Interviewer: The target is a DUF4176 domain-containing protein from Lachnospiraceae: MNDNYLKLGSVFMQKTPNTMPLMVVGYLPVHPDTEEMYDYLVVLYPQGWISENSLLMIDHEEVGEVLFGGYFDEKTDEVMSKIQALE

The starting binder is a nanobody, numbered sequentially along its chain: QVQLVESGGGLVQAGGSLRLSCAASGSIASVNVMGWYRQAPGKQRELVAAIFGGIIPLYADSVKGRFTISRDNAKNTVYLQMNSLKPGDTAVYYCNLYQFEDYRLKAYWGQGTQVTVSS

The predicted pose of the binder on its target:
């Protein structure tokens, strides 16, 4: 179950030590060359998006400590339901 | 590949100052973050300071007000001015660069420079 799927705007550390915080900005990105799908599209925190060269694709198993859980309401639940349906 | 070369470490008395430098060379992307980490014996490596876009510094709480990070973007060189040094600042200081490669964050590390603060 993906009950801990990060919300938009969540800030987290990767499990790899000595890395910068990341912020969730999207879901289910697809790598343009390999066509591999990931769980999250993320940017560096606090600098955010600068260009297409500042976007990262991360799987949920890479998520370590969550520093901030992001905004949540009923619209969030609708998106999470659609993501679960794709699994 | 990216190469990082640190300099400026050494032995200094408590209350003294040191300035570390780190020059980055190689295939450096336009979006990157340079900074300094340190590791004392028996402890985990910890962030000391980082600088985004050559302008926006971030500091560990233990060094705020005493250390200043700056960067010369034209030379891809980052500096750490360390004032009011304490014995607790004794560590190996590592220069670091993060950059984006194929939608992943790639880290590069220097070899480290020893800083020893005597009482």
């Amino acid at each position: 179950m993906n009950d801990n799927y990060l919300k938009l705007g969540s800030v987290f550390m990767q499990k790899t030590p000595n890395t910068m915080p990341l912020m969730v900005v999207g879901y289910l990105p697809v790598h343009p060359d390999t066509e591999e799908m990931y769980d999250y599209l993320v940017v560096l925190y606090p600098q955010g998006w600068i260009s297409e060269n500042s976007l990262l694709m991360i799987d949920h198993e890479e998520v370590g400590e969550v520093l901030f859980g992001g905004y949540f309401d009923e619209k969030t639940d609708e998106v999470m339901s659609k993501i679960q349906a794709l699994e | 590949q990216v190469q990082l070369v640190e300099s400026g470490g050494g032995l200094v008395q408590a209350g003294g100052s040191l300035r570390l430098s780190c020059a980055a060379s190689g295939s450096i992307a336009s979006v990157n973050v340079m900074g300094w980490y340190r590791q004392a014996p028996g402890k985990q490596r910890e962030l000391v300071a980082a600088i985004f876009g050559g302008i926006i510094p971030l500091y560990a709480d233990s060094v705020k007000g005493r250390f200043t990070i700056s960067r010369d973007n034209a030379k891809n060189t980052v500096y750490l001015q360390m004032n009011s040094l304490k014995p607790g600042d004794t560590a190996v200081y590592y220069c670091n660069l993060y950059q984006f490669e194929d939608y992943r964050l790639k880290a590069y590390w220097g070899q480290g420079t020893q800083v020893t603060v005597s009482s």

Which site are we considering?

Designer: A target surface of loops around Thr19, His31 and Pro46, a helical turn at Glu52 to Ser54, and a strand through Met57. All structures and outcomes here are computed, so real binding may differ.

Interviewer: The starting design has no reliable pose, so we can't say what its residues touch. Does changing its Leu58 to Val, in CDR2, affect binding?

Designer: It doesn't appear to in the prediction, and the pose stays uncertain.

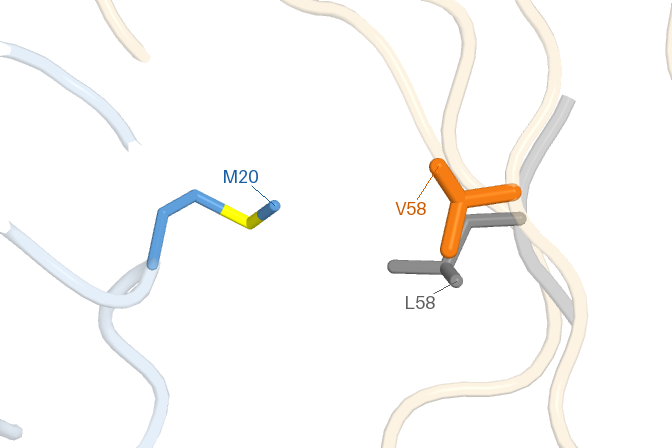
Leu58 to Val near target Met20, with the old side chain gray, the new one orange and target residues blue. Here and below, any dashes link polar atoms that lie close in one sampled model; the text goes by what most predictions agree on, which may be fewer bonds.

Interviewer: Does Val33 to Ile, in CDR1, hurt or help?

Designer: Neither, as modelled. The slightly larger side chain leaves the nanobody unplaced.

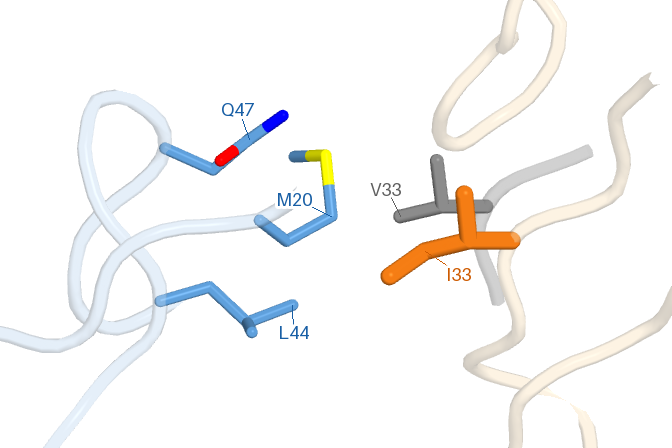
Val33 to Ile, with target Met20, Leu44 and Gln47.

Interviewer: How would you categorise Phe100 to Trp, in CDR3?

Designer: Affinity-neutral, by prediction. A bigger ring brings no dependable pose.

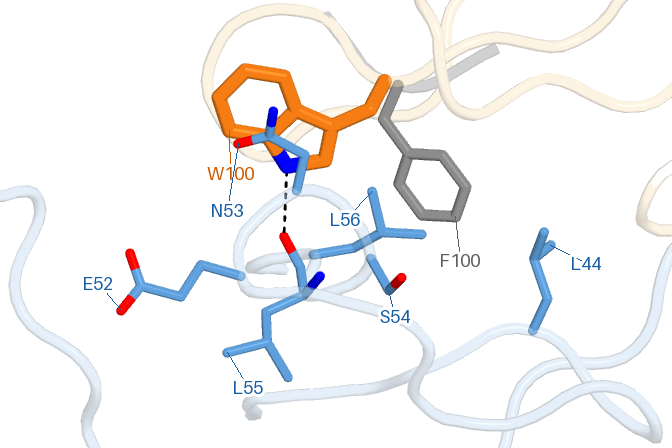
Phe100 to Trp, with target Leu44 and Glu52 through Leu56.

Interviewer: Which way do Tyr98 to Phe and Asp102 to Asn, both in CDR3, push binding?

Designer: Predicted binding stays put, still without a settled pose. We keep the starting design.

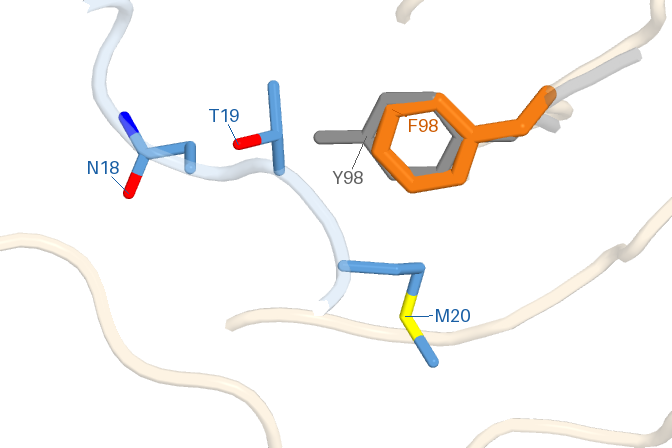
Tyr98 to Phe, with target Asn18, Thr19 and Met20.

Interviewer: Would swapping Phe100 to Gln improve our hit?

Designer: Yes, a large predicted improvement, making this the current lead. A credible pose appears, with Gln100 hydrogen-bonding to the backbone of target Glu52 and Leu55 and resting against Asn53 and Leu56. Its amide probably satisfies exposed backbone groups in a way neither Phe nor Trp can.

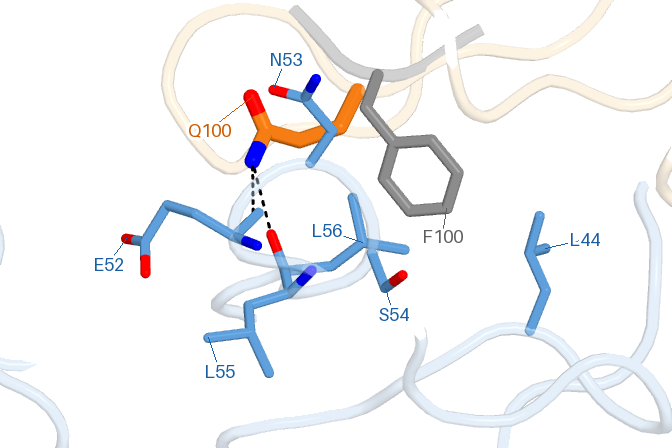
Phe100 to Gln, with target Leu44 and Glu52 through Leu56.

Interviewer: Binder Asp102 hydrogen-bonds to and lies against target His31, near the similarly charged Asp33. Does Asp102 to Thr affect binding?

Designer: It seems to: predicted binding weakens, so Asp stays. Thr102 bonds to His31 only through its backbone. Elsewhere, binder Tyr98 gains a hydrogen bond to target Thr19's backbone, while binder Val31 loses target Ile50. Losing the side-chain bond to His31 may outweigh any relief from charge repulsion.

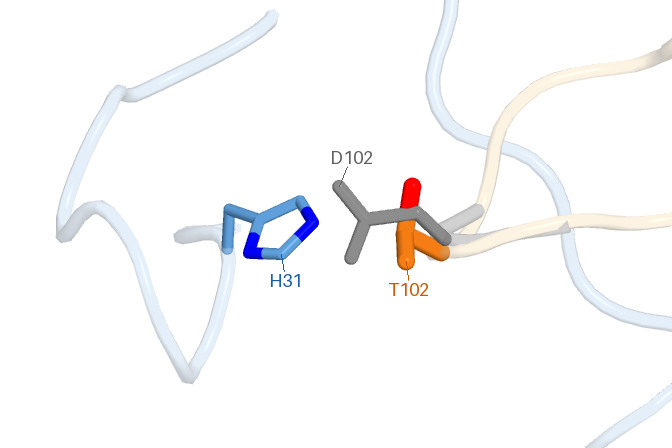
Asp102 to Thr, with target His31.

Interviewer: Gly53, in CDR2, only grazes target Gln47. Does Gly53 to Ser hurt or help?

Designer: It helps in the prediction and joins the current lead. Ser53 brushes target Gln47 and Ile50, too lightly to explain the gain. Serine may steady the loop, being less flexible than glycine.

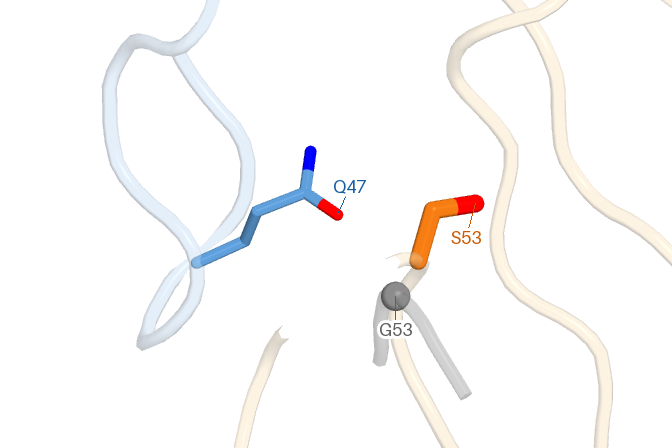
Gly53 to Ser, with target Gln47.

Interviewer: Its neighbour Phe52 sits against target Met20, Pro46 and Gln47. Categorise Phe52 to Ile.

Designer: Strongly affinity-reducing, as computed, so we keep Phe. Ile52 retains only Gln47, although binder Leu58 picks up Pro46. A short, branched side chain apparently cannot span this patch as a flat ring does.

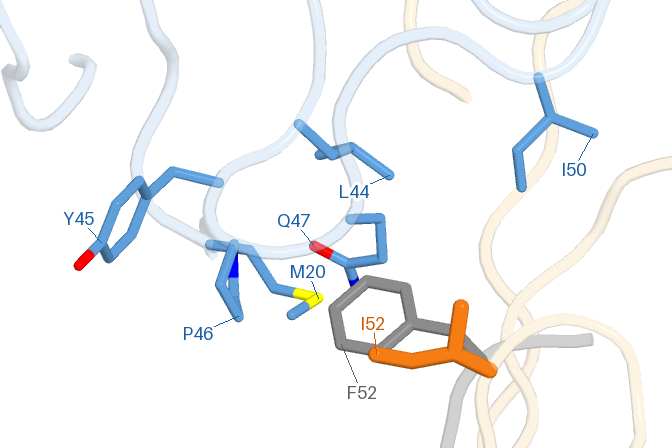
Phe52 to Ile, with target Met20, Leu44, Pro46 and Gln47.

Interviewer: Arg104, in CDR3, forms a salt bridge with target Glu62 and hydrogen-bonds to Met57's backbone. Which way does Arg104 to Trp push binding?

Designer: Sharply downward in the prediction, and the pose becomes unreliable, so Arg stays. The likely cause is a bulky neutral ring replacing a flexible, positively charged partner for Glu62.

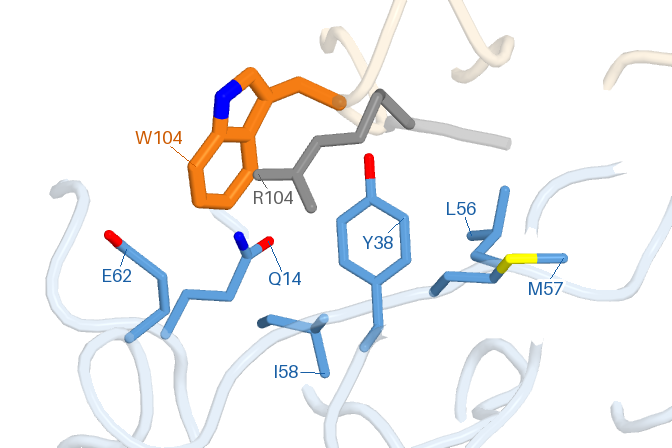
Arg104 to Trp, with target Tyr38, Met57 and Glu62.

Interviewer: Back to Phe52, on target Met20, Pro46 and Gln47. Would Phe52 to Tyr improve on the current lead?

Designer: No, it's a lateral change by prediction, and Phe remains. Tyr52 keeps those contacts, adds target Tyr45 and hydrogen-bonds to its backbone. The ring seems to be what matters, and the new bond may only repay the cost of taking a hydroxyl out of water.

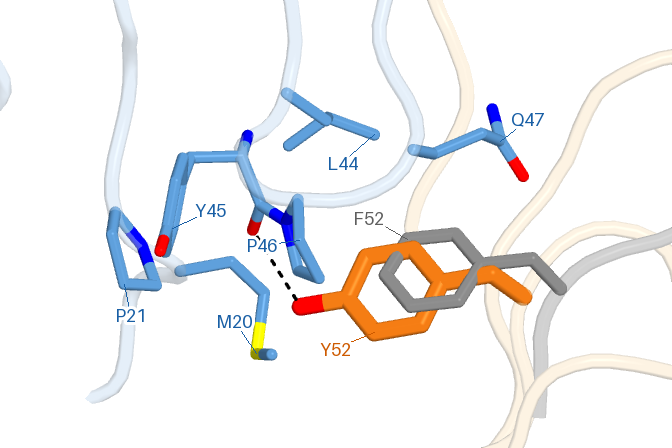
Phe52 to Tyr, with target Met20, Tyr45, Pro46 and Gln47.

Interviewer: Binder Tyr98 contacts target Thr19 and Met20 and hydrogen-bonds to Asn18's backbone. Does Tyr98 to Leu affect binding?

Designer: It seems to: modelled binding improves, and this becomes the current lead. Leu98 gives up the hydrogen bond but keeps Thr19 and Met20. Binder Tyr37 now bonds to target Thr19's backbone, and binder Leu105 and Ala107 reach target Pro17. The smaller side chain may let that target loop settle closer.

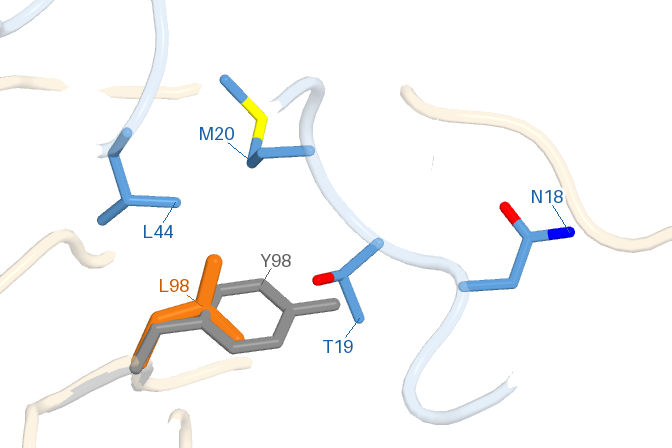
Tyr98 to Leu, with target Asn18, Thr19, Met20 and Leu44.

Interviewer: Binder Asp102 holds target His31, while Arg104 engages target Met57 and Glu62. Do Asp102 to Asn and Arg104 to Lys together hurt or help?

Designer: Neither, in the prediction, so we take neither forward. Asn102 still hydrogen-bonds to His31, though it no longer nestles against it. Lys104 preserves the backbone bond and salt bridge and also meets target Tyr38, suggesting another long, positive side chain can serve.

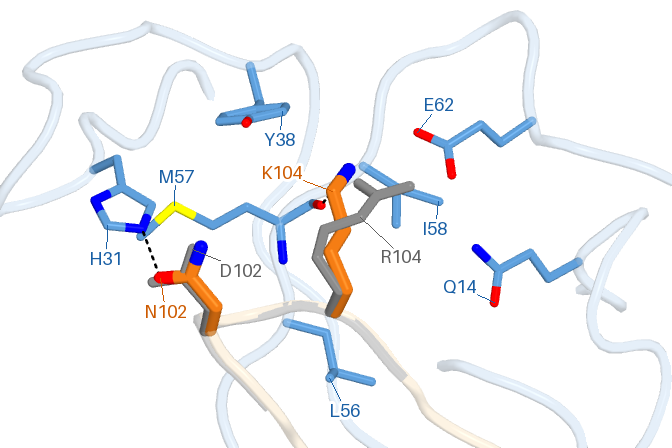
Arg104 to Lys and Asp102 to Asn, with target His31, Tyr38, Met57 and Glu62.

Interviewer: Categorise Asp102 to Asn alone, at that same His31 contact.

Designer: Affinity-neutral, as modelled, so Asp stays. Asn102 both bonds to and lies against His31, and binder Ser30 gains a hydrogen bond to target Asn53. Removing the charge near target Asp33 brings no evident benefit. Given the Thr result, the side-chain bond probably matters more than the charge.

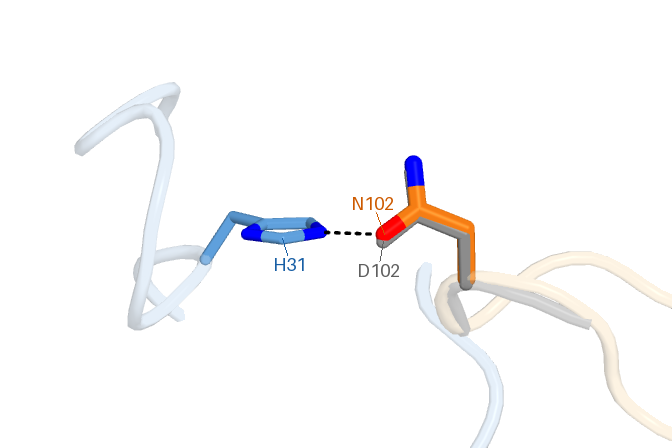
Asp102 to Asn, with target His31.

Interviewer: Ile56, in CDR2, has no lasting target contact. Which way does Ile56 to Leu push binding when combined with Arg104 to Lys, at the Glu62 salt bridge?

Designer: Nowhere, by prediction, and the current lead stands. Binder Leu56 finds no steady partner. Lys104 again engages target Tyr38, Met57 and Glu62, and binder Ser30 bonds to target Asn53.

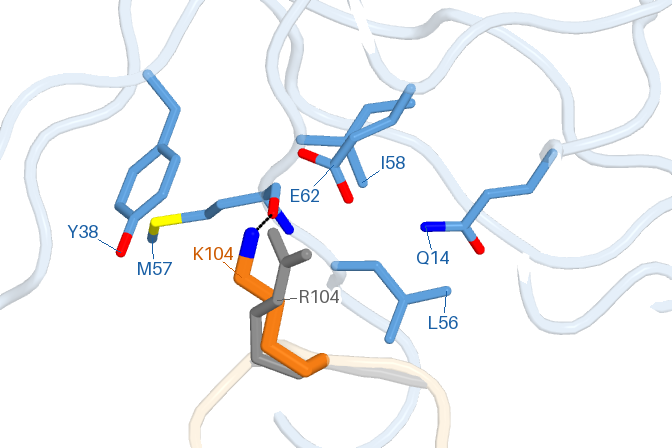
Arg104 to Lys, with target Tyr38, Met57 and Glu62.

Interviewer: Leu105, in CDR3, fits against target Pro17, Leu44 and Leu56. Would Leu105 to Phe improve our hit?

Designer: No, it's a predicted setback, so Leu stays. Phe105 keeps those partners and adds target Leu22, and the bond from binder Ser30 to target Asn53 reappears. The contacts don't explain the loss, though the ring may crowd this hydrophobic spot.

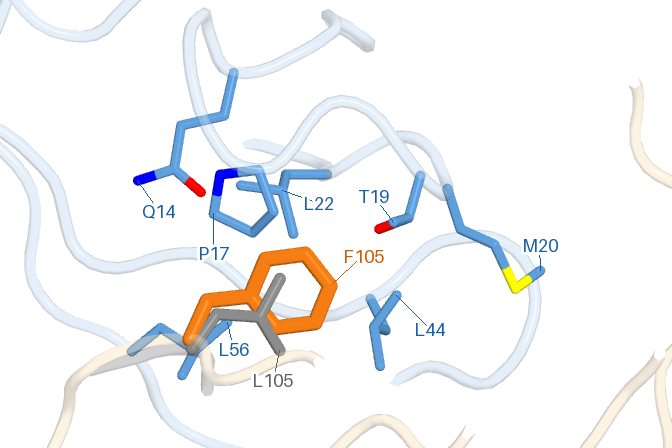
Leu105 to Phe, with target Pro17, Leu22, Leu44 and Leu56.

Interviewer: Does Ile56 to Leu on its own affect binding, given that Ile56 has no regular partner?

Designer: It doesn't appear to in the model, and Ile remains. Leucine makes no lasting contact either, so the difference in branching probably goes unfelt.

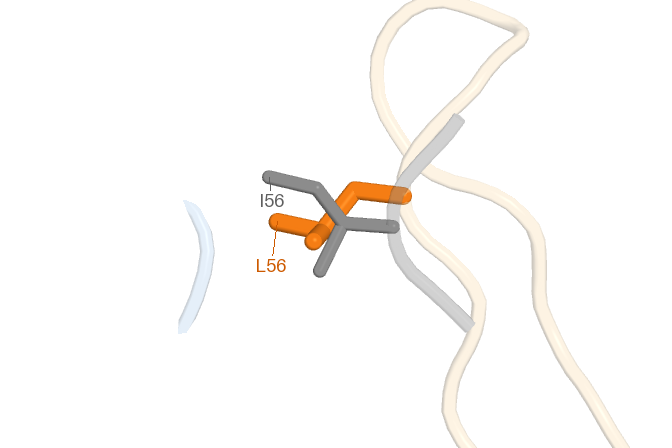
Ile56 to Leu, with no target residue close enough to draw.

Interviewer: Ser30, in CDR1, just skims target Asn53. Does Ser30 to Gly hurt or help?

Designer: Neither, as computed, so we keep Ser. Gly30 skims Asn53 too, suggesting the hydroxyl contributes little.

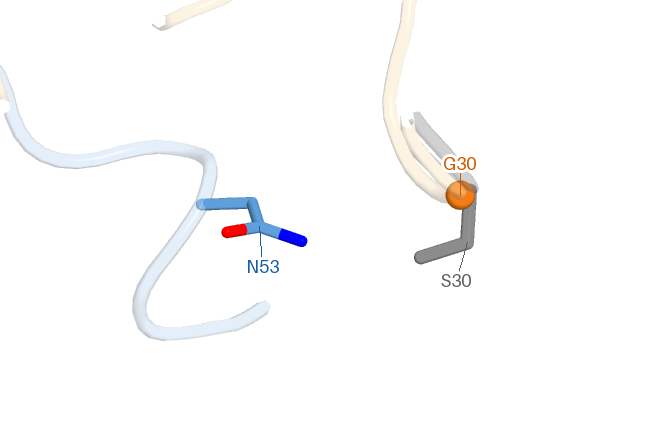
Ser30 to Gly, with target Asn53.

Interviewer: In CDR2, Ile55 has no steady contact, and Leu58 lightly touches target Met20 and Pro46. Categorise Ile55 to Gly together with Leu58 to Val.

Designer: Affinity-enhancing, by prediction, and both enter the current lead. Gly55 has no steady contact, but Val58 settles onto Pro46. Binder Phe52 gains target Leu44, and binder Ile56 gains target Gln47. The loop may be reseating, but neither change can take the credit alone: Val58 was only tried singly when there was no reliable pose.

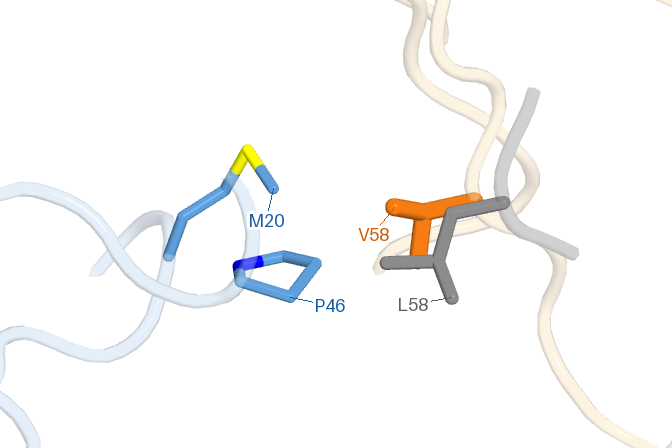
Leu58 to Val, with target Met20 and Pro46.

Interviewer: Which design is best overall?

Designer: That one, carrying Gly53 to Ser, Ile55 to Gly, Leu58 to Val, Tyr98 to Leu and Phe100 to Gln. It is predicted to bind far better than the start, with a confidently modelled interface: QVQLVESGGGLVQAGGSLRLSCAASGSIASVNVMGWYRQAPGKQRELVAAIFSGGIPVYADSVKGRFTISRDNAKNTVYLQMNSLKPGDTAVYYCNLLQQEDYRLKAYWGQGTQVTVSS

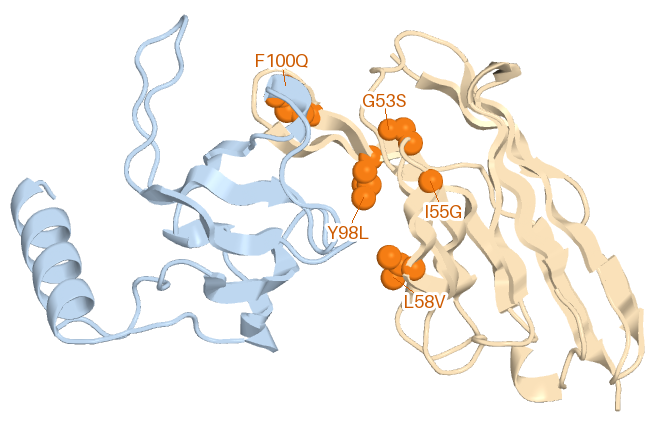
The final complex, with the target pale blue, the binder pale orange and side chains that differ from the start as orange spheres.

Interviewer: What does this target want from a binder?

Designer: The predictions favor polar anchors in CDR3: Gln100 for the target backbone at Glu52 and Leu55, Asp or Asn at 102 for target His31, and Arg or Lys at 104 for target Met57 and Glu62. Binder Tyr103, never varied, also contacts a broad patch and pairs backbone to backbone with target Met57.

For packing, they favor Phe or Tyr at binder position 52, over target Met20, Pro46 and Gln47, with Leu98 against target Thr19 and Met20, and Leu105 against target Pro17, Leu44 and Leu56. In CDR2 they also prefer Ser53, and Gly55 paired with Val58.

They argue against large rings at binder positions 100, 104 and 105, Thr at 102, and Ile at 52. Extra contacts alone are no guarantee of better predicted binding.